# Minibinder design review: the NSUN5/RCM1 N-terminal domain

The target is the NSUN5/RCM1 N-terminal domain-containing protein from Papilio.

Target sequence: MFEHSIKVPRHYKIAANILKKVSTEGGSVKTLLYDNKLRHFRTNVLFALITETIKHAAHIDKIFDSCSLLKNESRLDPWLAKILTAELLFGKKTLPGKSKPEKTILSYKEQFEKYTDDHEDDLKSKDQ

Starting binder: SREAEIAENEDLIRRAESAIRVTQRRLKRAIGNGGEYRLVANLLKALIEIYEMLMESLREVLAQ

A model of the two together, with the target as the first chain:
């Protein structure tokens, strides 16, 4: 019997790919967003996802380290994990939750929130 | 009203300018710290570009 995996919503995957390319290769985010392969997607939605993720990246990195998330979840793409975590904690505060990556991030929600509550002062100095 | 729209868009431009200044300070610190500054710097440059694109769009609306 073959199992069918439910794919993560495409806008999260696309935002993660853009974030990865910009971080690792540099270049213009404008060029990546206006690629003809993305003409079906609203750029304002992608901008919002990428913006929230970058704004909170240091906070998210500290949270991931506190839970050893990327070590324990070696199959999870780190860039997608960042996009989903930013959406869950700082964006819409919810995920559809049907894909494996979404379920993984949701399973850590309480740990993420506890870390944030316990370290509120450190996280407010997030430019460090 | 048109006056309310103009005021809102001008406020959004001011907020984007402020966000750019904050992000430029983060970028300067990332470059100065060394380490893995390249990845962080690339992301911060992208964020500045996004804010600049937002401001350009808002200014075009105001000019109409």
């Amino acid at each position: 019997m073959f199992e069918h995996s439910i794919k993560v919503p495409r806008h999260y995957k696309i935002a993660a790919n853009i974030l990865k390319k910009v971080s690792t290769e540099g270049g213009s985010v404008k060029t990546l967003l206006y690629d003809n392969k993305l003409r079906h997607f609203r750029t304002n939605v992608l901008f919002a996802l990428i913006t929230e993720t970058i704004k909170h990246a240091a906070h998210i990195d500290k949270i991931f380290d506190s839970c050893s998330l990327l070590k324990n979840e070696s199959r999870l793409d780190p860039w997608l994990a960042k996009i989903l975590t930013a959406e869950l904690l700082f964006g819409k505060k919810t995920l559809p939750g049907k894909s494996k990556p979404e379920k993984t991030i949701l399973s850590y929600k309480e740990q993420f929130e506890k870390y944030t509550d316990d370290h509120e002062d450190d996280l407010k100095s997030k430019d460090q | 009203s048109r006056e309310a729209e103009i005021a809102e868009n001008e406020d959004l431009i001011r907020r984007a300018e402020s966000a750019i200044r904050v992000t430029q300070r983060r970028l300067k610190r990332a470059i100065g710290n060394g380490g893995e500054y390249r990845l962080v710097a690339n992301l911060l440059k992208a964020l500045i570009e996004i804010y600049e694109m937002l401001m350009e769009s808002l200014r075009e609306v105001l000019a109409q």

All structures and outcomes here are computed predictions, not measurements.

## 1. A46R

A46R is a probable impairment, and a large one. The alanine, on the binder's second helix, sits against target V29. With arginine, no reliable bound arrangement emerges, which suggests too little room for a long, charged side chain.

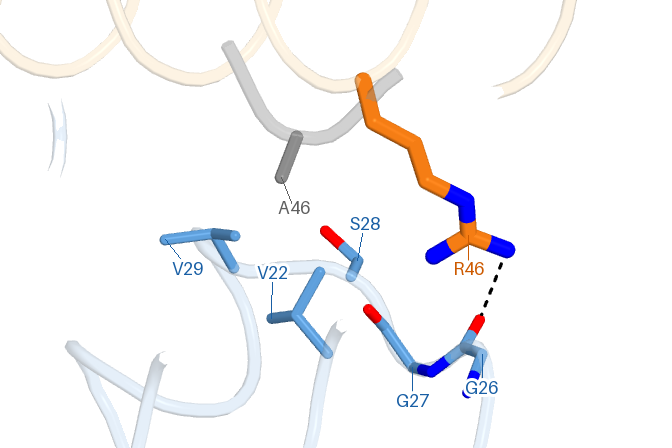
A46R near target V22, G26, S28 and V29, with the old side chain gray, the new one orange and target residues blue. Each close-up shows one of several predicted models, with close polar atoms joined by dashes; only those that persist from model to model count as bonds in the text.

## 2. I50V

I50V is predicted to bind more loosely than the current lead, still the starting design. The second-helix isoleucine lies against target V29, F47 and I50. Valine meets only target T51, which binder Y51 stops touching. One carbon shorter, it seems unable to fill this hydrophobic patch.

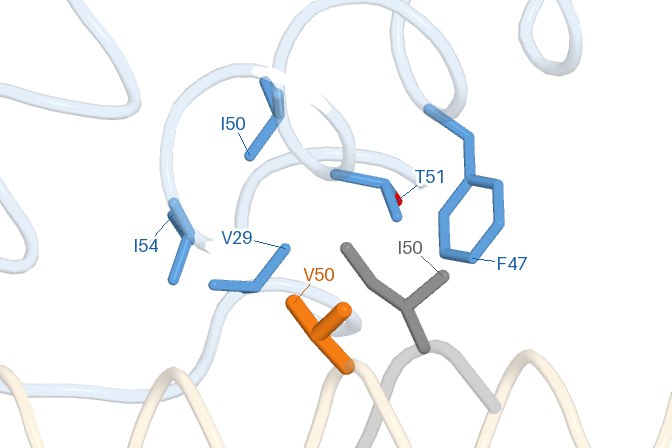
I50V with target V29, F47, I50 and T51.

## 3. L39M

For L39M, the predicted effect on binding is favorable. On the second helix, leucine only grazes target S23 and T24, whereas methionine settles against S23, perhaps because its unbranched chain adapts better to the surface. L39M is carried forward.

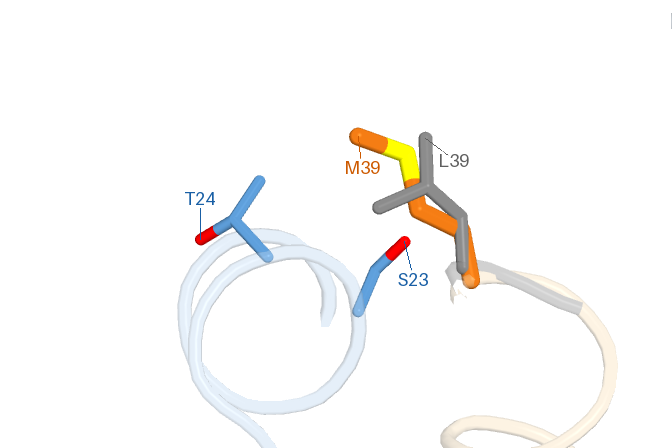
L39M beside target S23 and T24.

## 4. S57Q

With S57Q, the binder's predicted hold on the target is essentially unchanged. Neither side chain makes a lasting target contact from this spot late in the second helix. The current lead keeps serine.

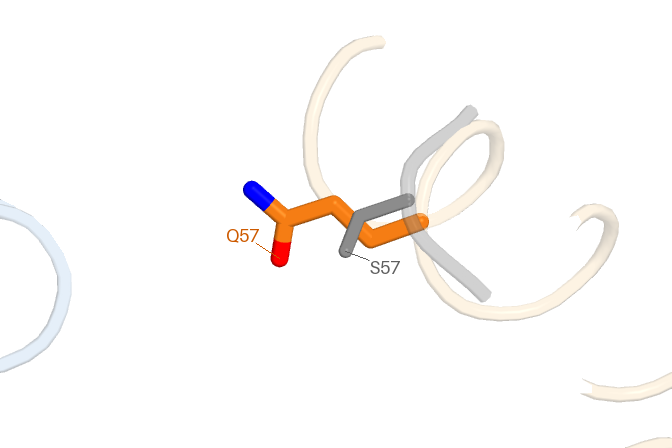
S57Q, with no target residue close enough to show.

## 5. Y51D

Y51D is a probable impairment and is dropped. The second-helix tyrosine rests on target T51, but aspartate finds no steady partner. Binder I50 trades target V29 for T51, binder L43 loses target L19, and binder L47 loses target T51. The ring may help seat the neighboring side chains.

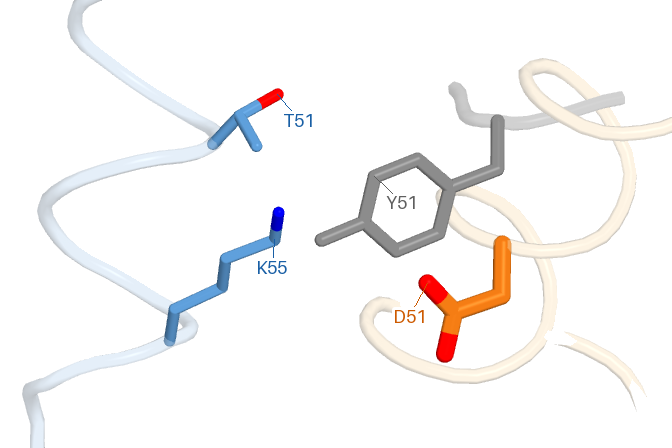
Y51D near target T51 and K55.

## 6. L43N

L43N is predicted to bind more tightly than the current lead. The second-helix leucine touches target L19, S23 and I54. Asparagine gives up L19, keeps the other two and hydrogen-bonds to S23. Pairing an amide with the serine plausibly outweighs the lost hydrophobic contact. The current lead becomes L39M+L43N.

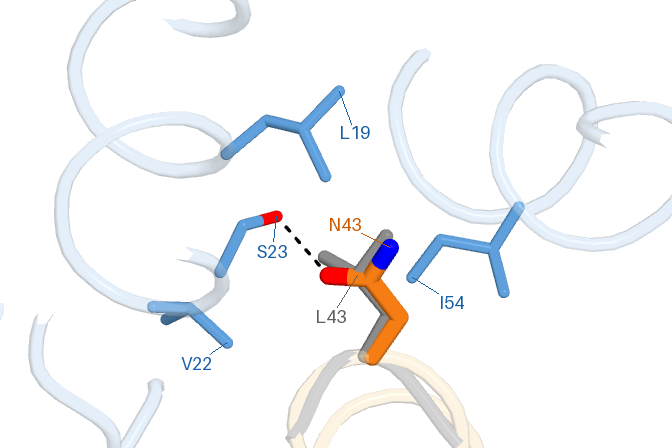
L43N among target L19, V22, S23 and I54.

## 7. S57Q

For S57Q on this new background, the predicted effect on binding is again neutral. Serine has no steady partner, and the longer glutamine just brushes target N44 and F47, apparently too lightly to matter. Serine stays.

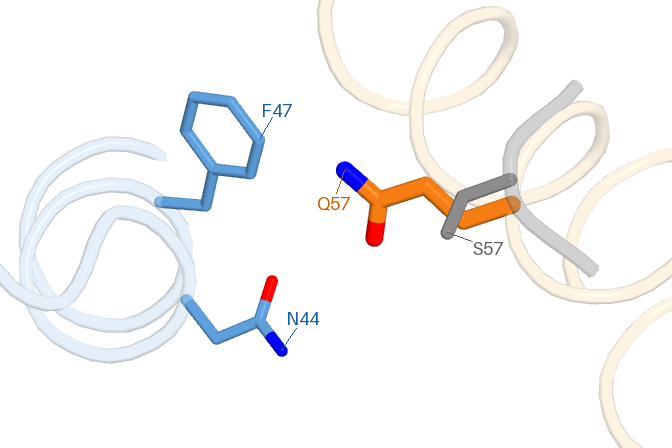
S57Q near target N44 and F47.

## 8. E49R

With E49R, the predicted hold loosens sharply. The second-helix glutamate lies against target S28 and V29, hydrogen-bonding to S28 and to the backbone of V29 and K30. A carboxylate suits backbone NH groups at the start of a helix, whereas arginine is itself a donor. The variant yields no dependable docking and is dropped.

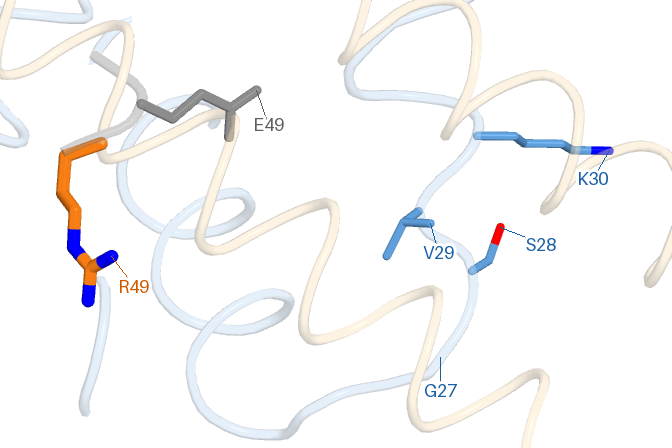
E49R beside target G27, S28, V29 and K30.

## 9. E49K

E49K is a probable impairment, also large. Lysine makes none of glutamate's hydrogen bonds and only skims target V29. The binder moves on the target, and its Y51 loses target T51. The current lead appears to depend heavily on the glutamate anchor, and keeps it.

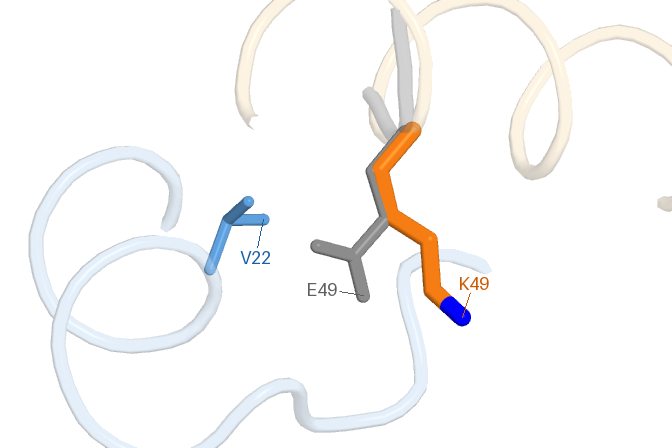
E49K near target V22, with the old binder laid onto the new pose.

## 10. M39F

M39F is expected to bind more loosely than the current lead. Both side chains contact target S23 and T24, so the contacts do not explain the difference. A rigid ring may fit less comfortably than methionine, which is retained.

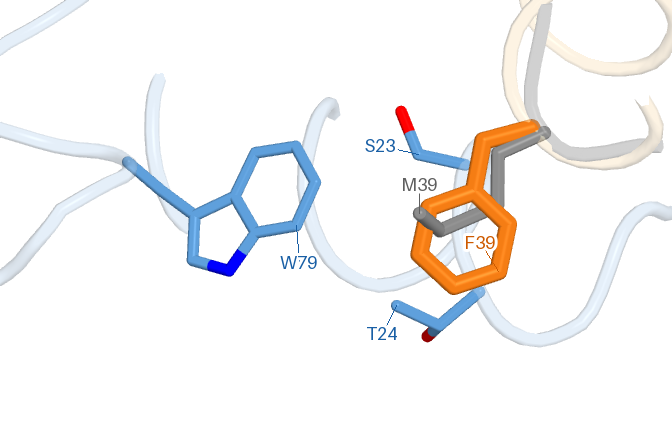
M39F with target S23, T24 and W79.

## 11. Y51L

For Y51L, the predicted effect on binding is unfavorable. Leucine, like aspartate in step 5, fails to maintain tyrosine's contact with target T51. Since both a nonpolar and a charged replacement fall short, the ring's reach or shape is probably what counts here. Tyrosine stays.

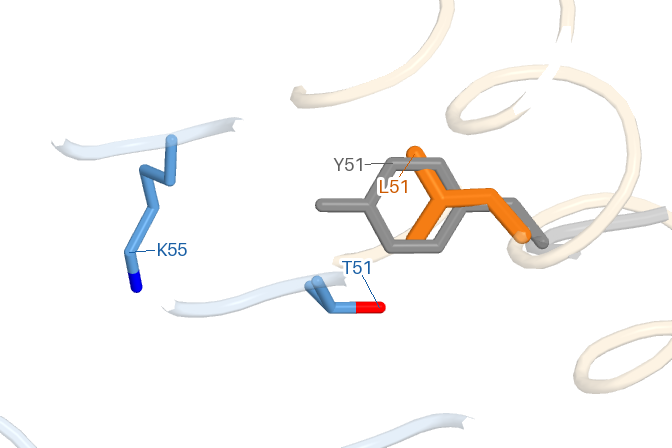
Y51L near target T51 and K55.

## 12. L47W

With L47W, the predicted hold loosens greatly. The second-helix leucine nestles against target T51 and I54, while tryptophan meets I54 and K55. Binder K45 gains a hydrogen bond to the backbone of target G26, but binder I50 loses target I50 and binder Y51 loses target T51. The bulky indole seems to disturb the surrounding fit, and is dropped.

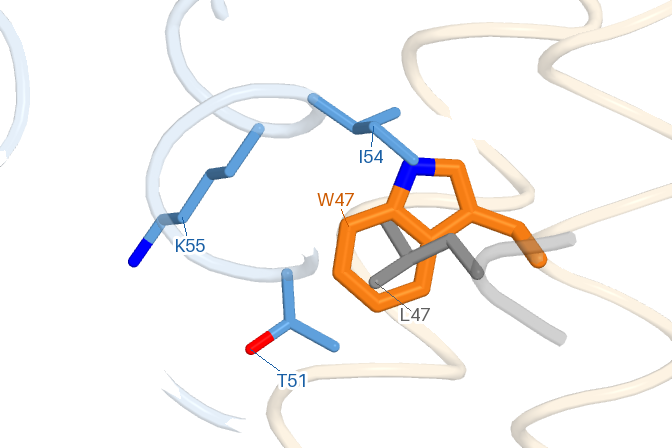
L47W against target T51, I54 and K55.

## 13. D11N

D11N is a probable wash. Neither residue engages the target from this first-helix position, so removing the charge has no evident bearing on the interface. The current lead keeps aspartate.

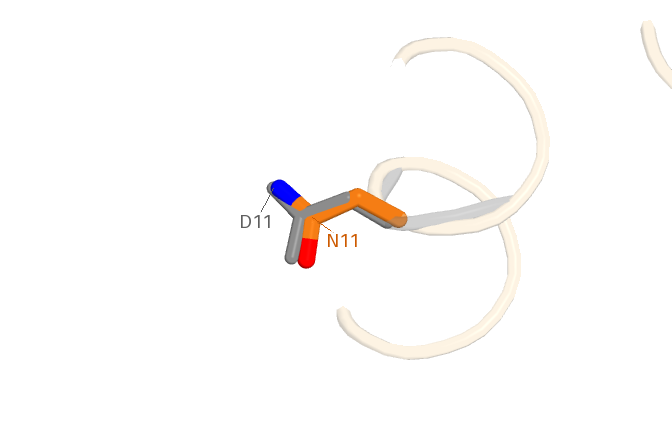
D11N, with no target residue within drawing range.

## 14. M53Q

M53Q is predicted to bind far more loosely than the current lead. The second-helix methionine covers target V29, K30 and F47, and glutamine keeps only the last two. Binder Y51 also loses target T51, and binder L54 loses target F47. Although similar in length, a polar amide is probably a poor match for this hydrophobic surface. Methionine stays.

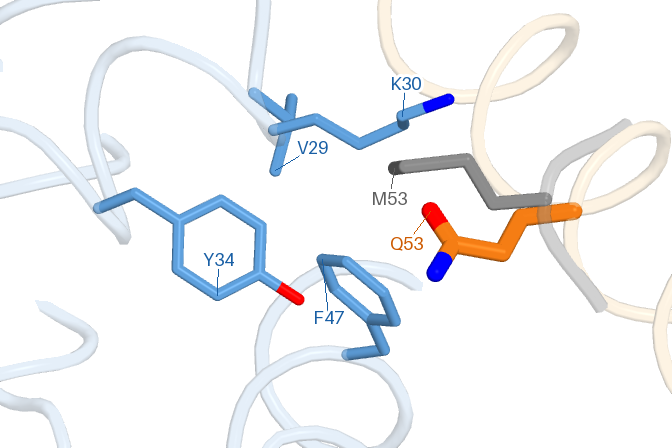
M53Q among target V29, K30, Y34 and F47.

## 15. R26S

For R26S, the predicted effect on binding is negligible. The first-helix arginine touches target D127, near the chain's end, while serine reaches nothing consistently. That contact appears to contribute little, and the substitution is not kept.

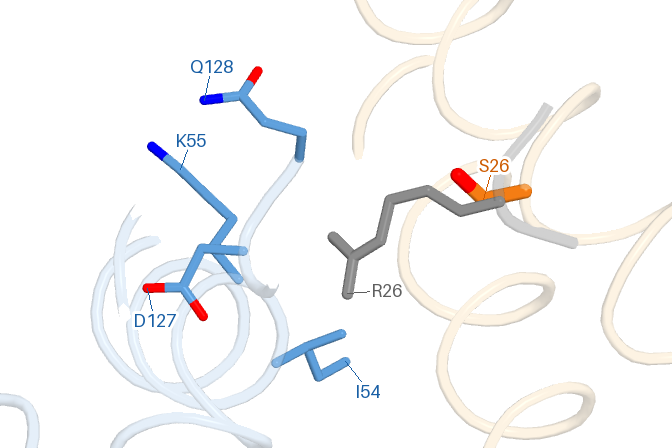
R26S with target I54, K55, D127 and Q128.

## 16. I50V

With I50V, now tried on L39M+L43N, the predicted hold loosens again. Of isoleucine's target partners V29, F47 and I50, valine keeps only F47, and binder L54 loses its own contact with F47. As in step 2, the extra carbon seems necessary to span the patch, so isoleucine stays.

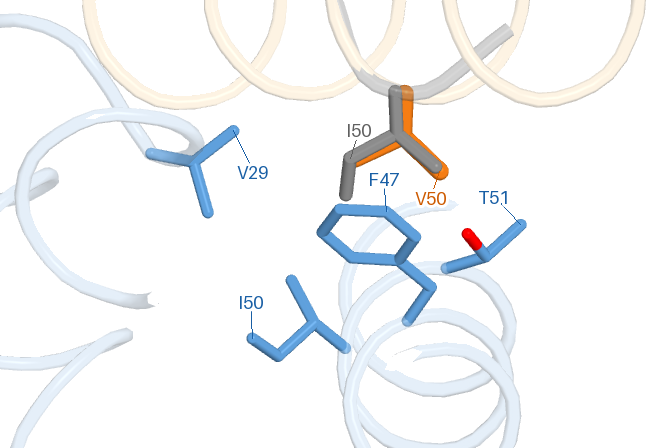
I50V among target V29, F47, I50 and T51.

## 17. N9L

N9L is a probable improvement, and a large one. The first-helix asparagine has no steady target contact, and leucine itself only brushes target N44. The binder as a whole repositions, however, bringing its L12 against target N44 and A48 and its R15 against target E52. In exchange, binder M39 loses target T24 and binder Y51 loses target T51.

The gain probably comes from bringing the first helix into the interface, though leucine's slight contact does not explain why the binder moves. N9L joins the current lead.

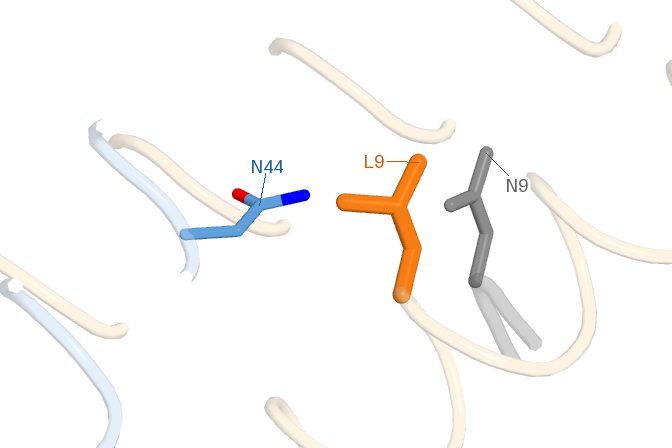
N9L near target N44, with the old binder laid onto the new pose.

## 18. R26K

R26K is expected to bind on par with the current lead. In the new arrangement, arginine lies against target A58 and forms a salt bridge with target D61. Lysine instead hydrogen-bonds to the backbone of target I54. One polar contact may offset the other, or the position may matter little, as step 15 suggests. Arginine stays.

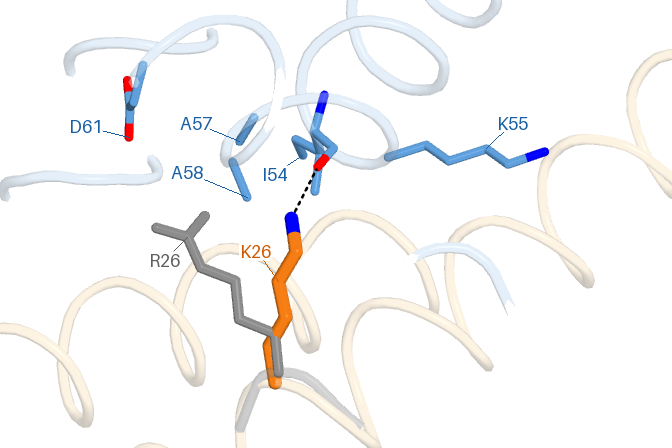
R26K near target I54, K55, A58 and D61.

## 19. E49K

For E49K on this background, the predicted effect on binding is about nil. Lysine again forfeits the hydrogen bonds to target S28, V29 and K30, only grazing the last two, and binder M53 loses target V29. These losses alone do not account for the contrast with step 9. Possibly the first helix now supplies enough support to make the anchor less critical. Glutamate is retained.

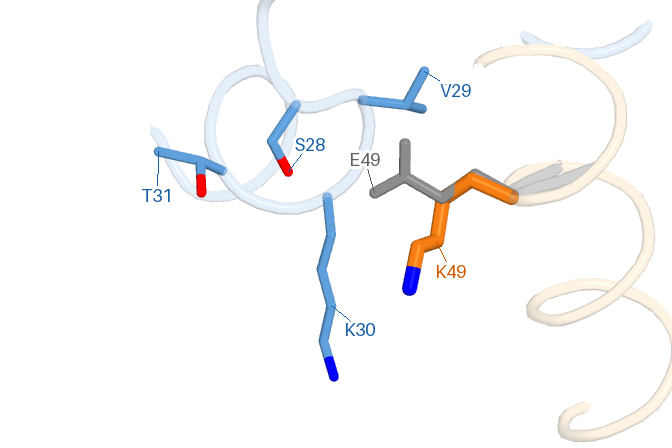
E49K beside target S28, V29, K30 and T31.

## The best design

The best design is N9L+L39M+L43N. It is predicted to bind far better than the starting binder, with a confidently modelled interface.

Final binder: SREAEIAELEDLIRRAESAIRVTQRRLKRAIGNGGEYRMVANNLKALIEIYEMLMESLREVLAQ

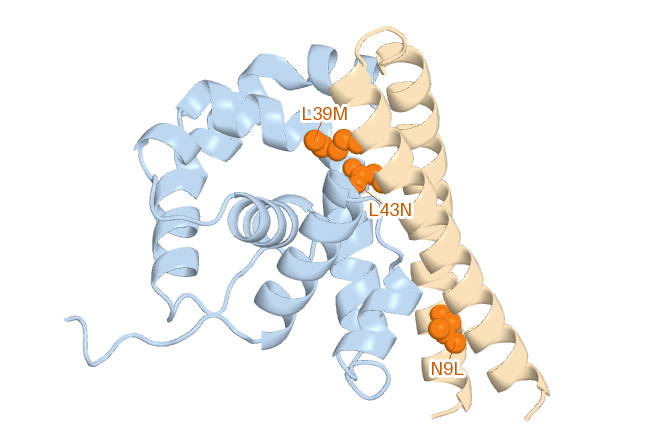
The final complex, with the target pale blue, the binder pale orange and the side chains that differ from the start as orange spheres.

## What this target wants

The predictions favor a closely fitted hydrophobic center on the binder's second helix. Binder I50 and M53 cover target V29 and F47, binder L54 adds to the F47 contact, and binder L47 meets target T51 and I54. Avoid shortening position 50, making 53 polar or putting tryptophan at 47. Position 46 is best left small, though only arginine was tried there.

Around that center, they favor flexible methionine at 39 and hydrogen-bonding asparagines at 42 and 43, all facing target S23. Glutamate at 49 pairs with target S28 and the V29 and K30 backbone. A positive charge there is predicted to be costly before N9L, and lysine merely neutral afterward. Tyrosine at 51 outperforms aspartate and leucine in the earlier arrangement, but no longer contacts target T51 in the final one.

Finally, the predictions favor engaging the first helix, which follows from leucine at 9. Binder L12 meets target N44 and A48, binder R15 forms a salt bridge with target E52, and binder S18, A19 and V22 gather around target K55. The substitutions tried at binder positions 11, 26 and 57 make little predicted difference.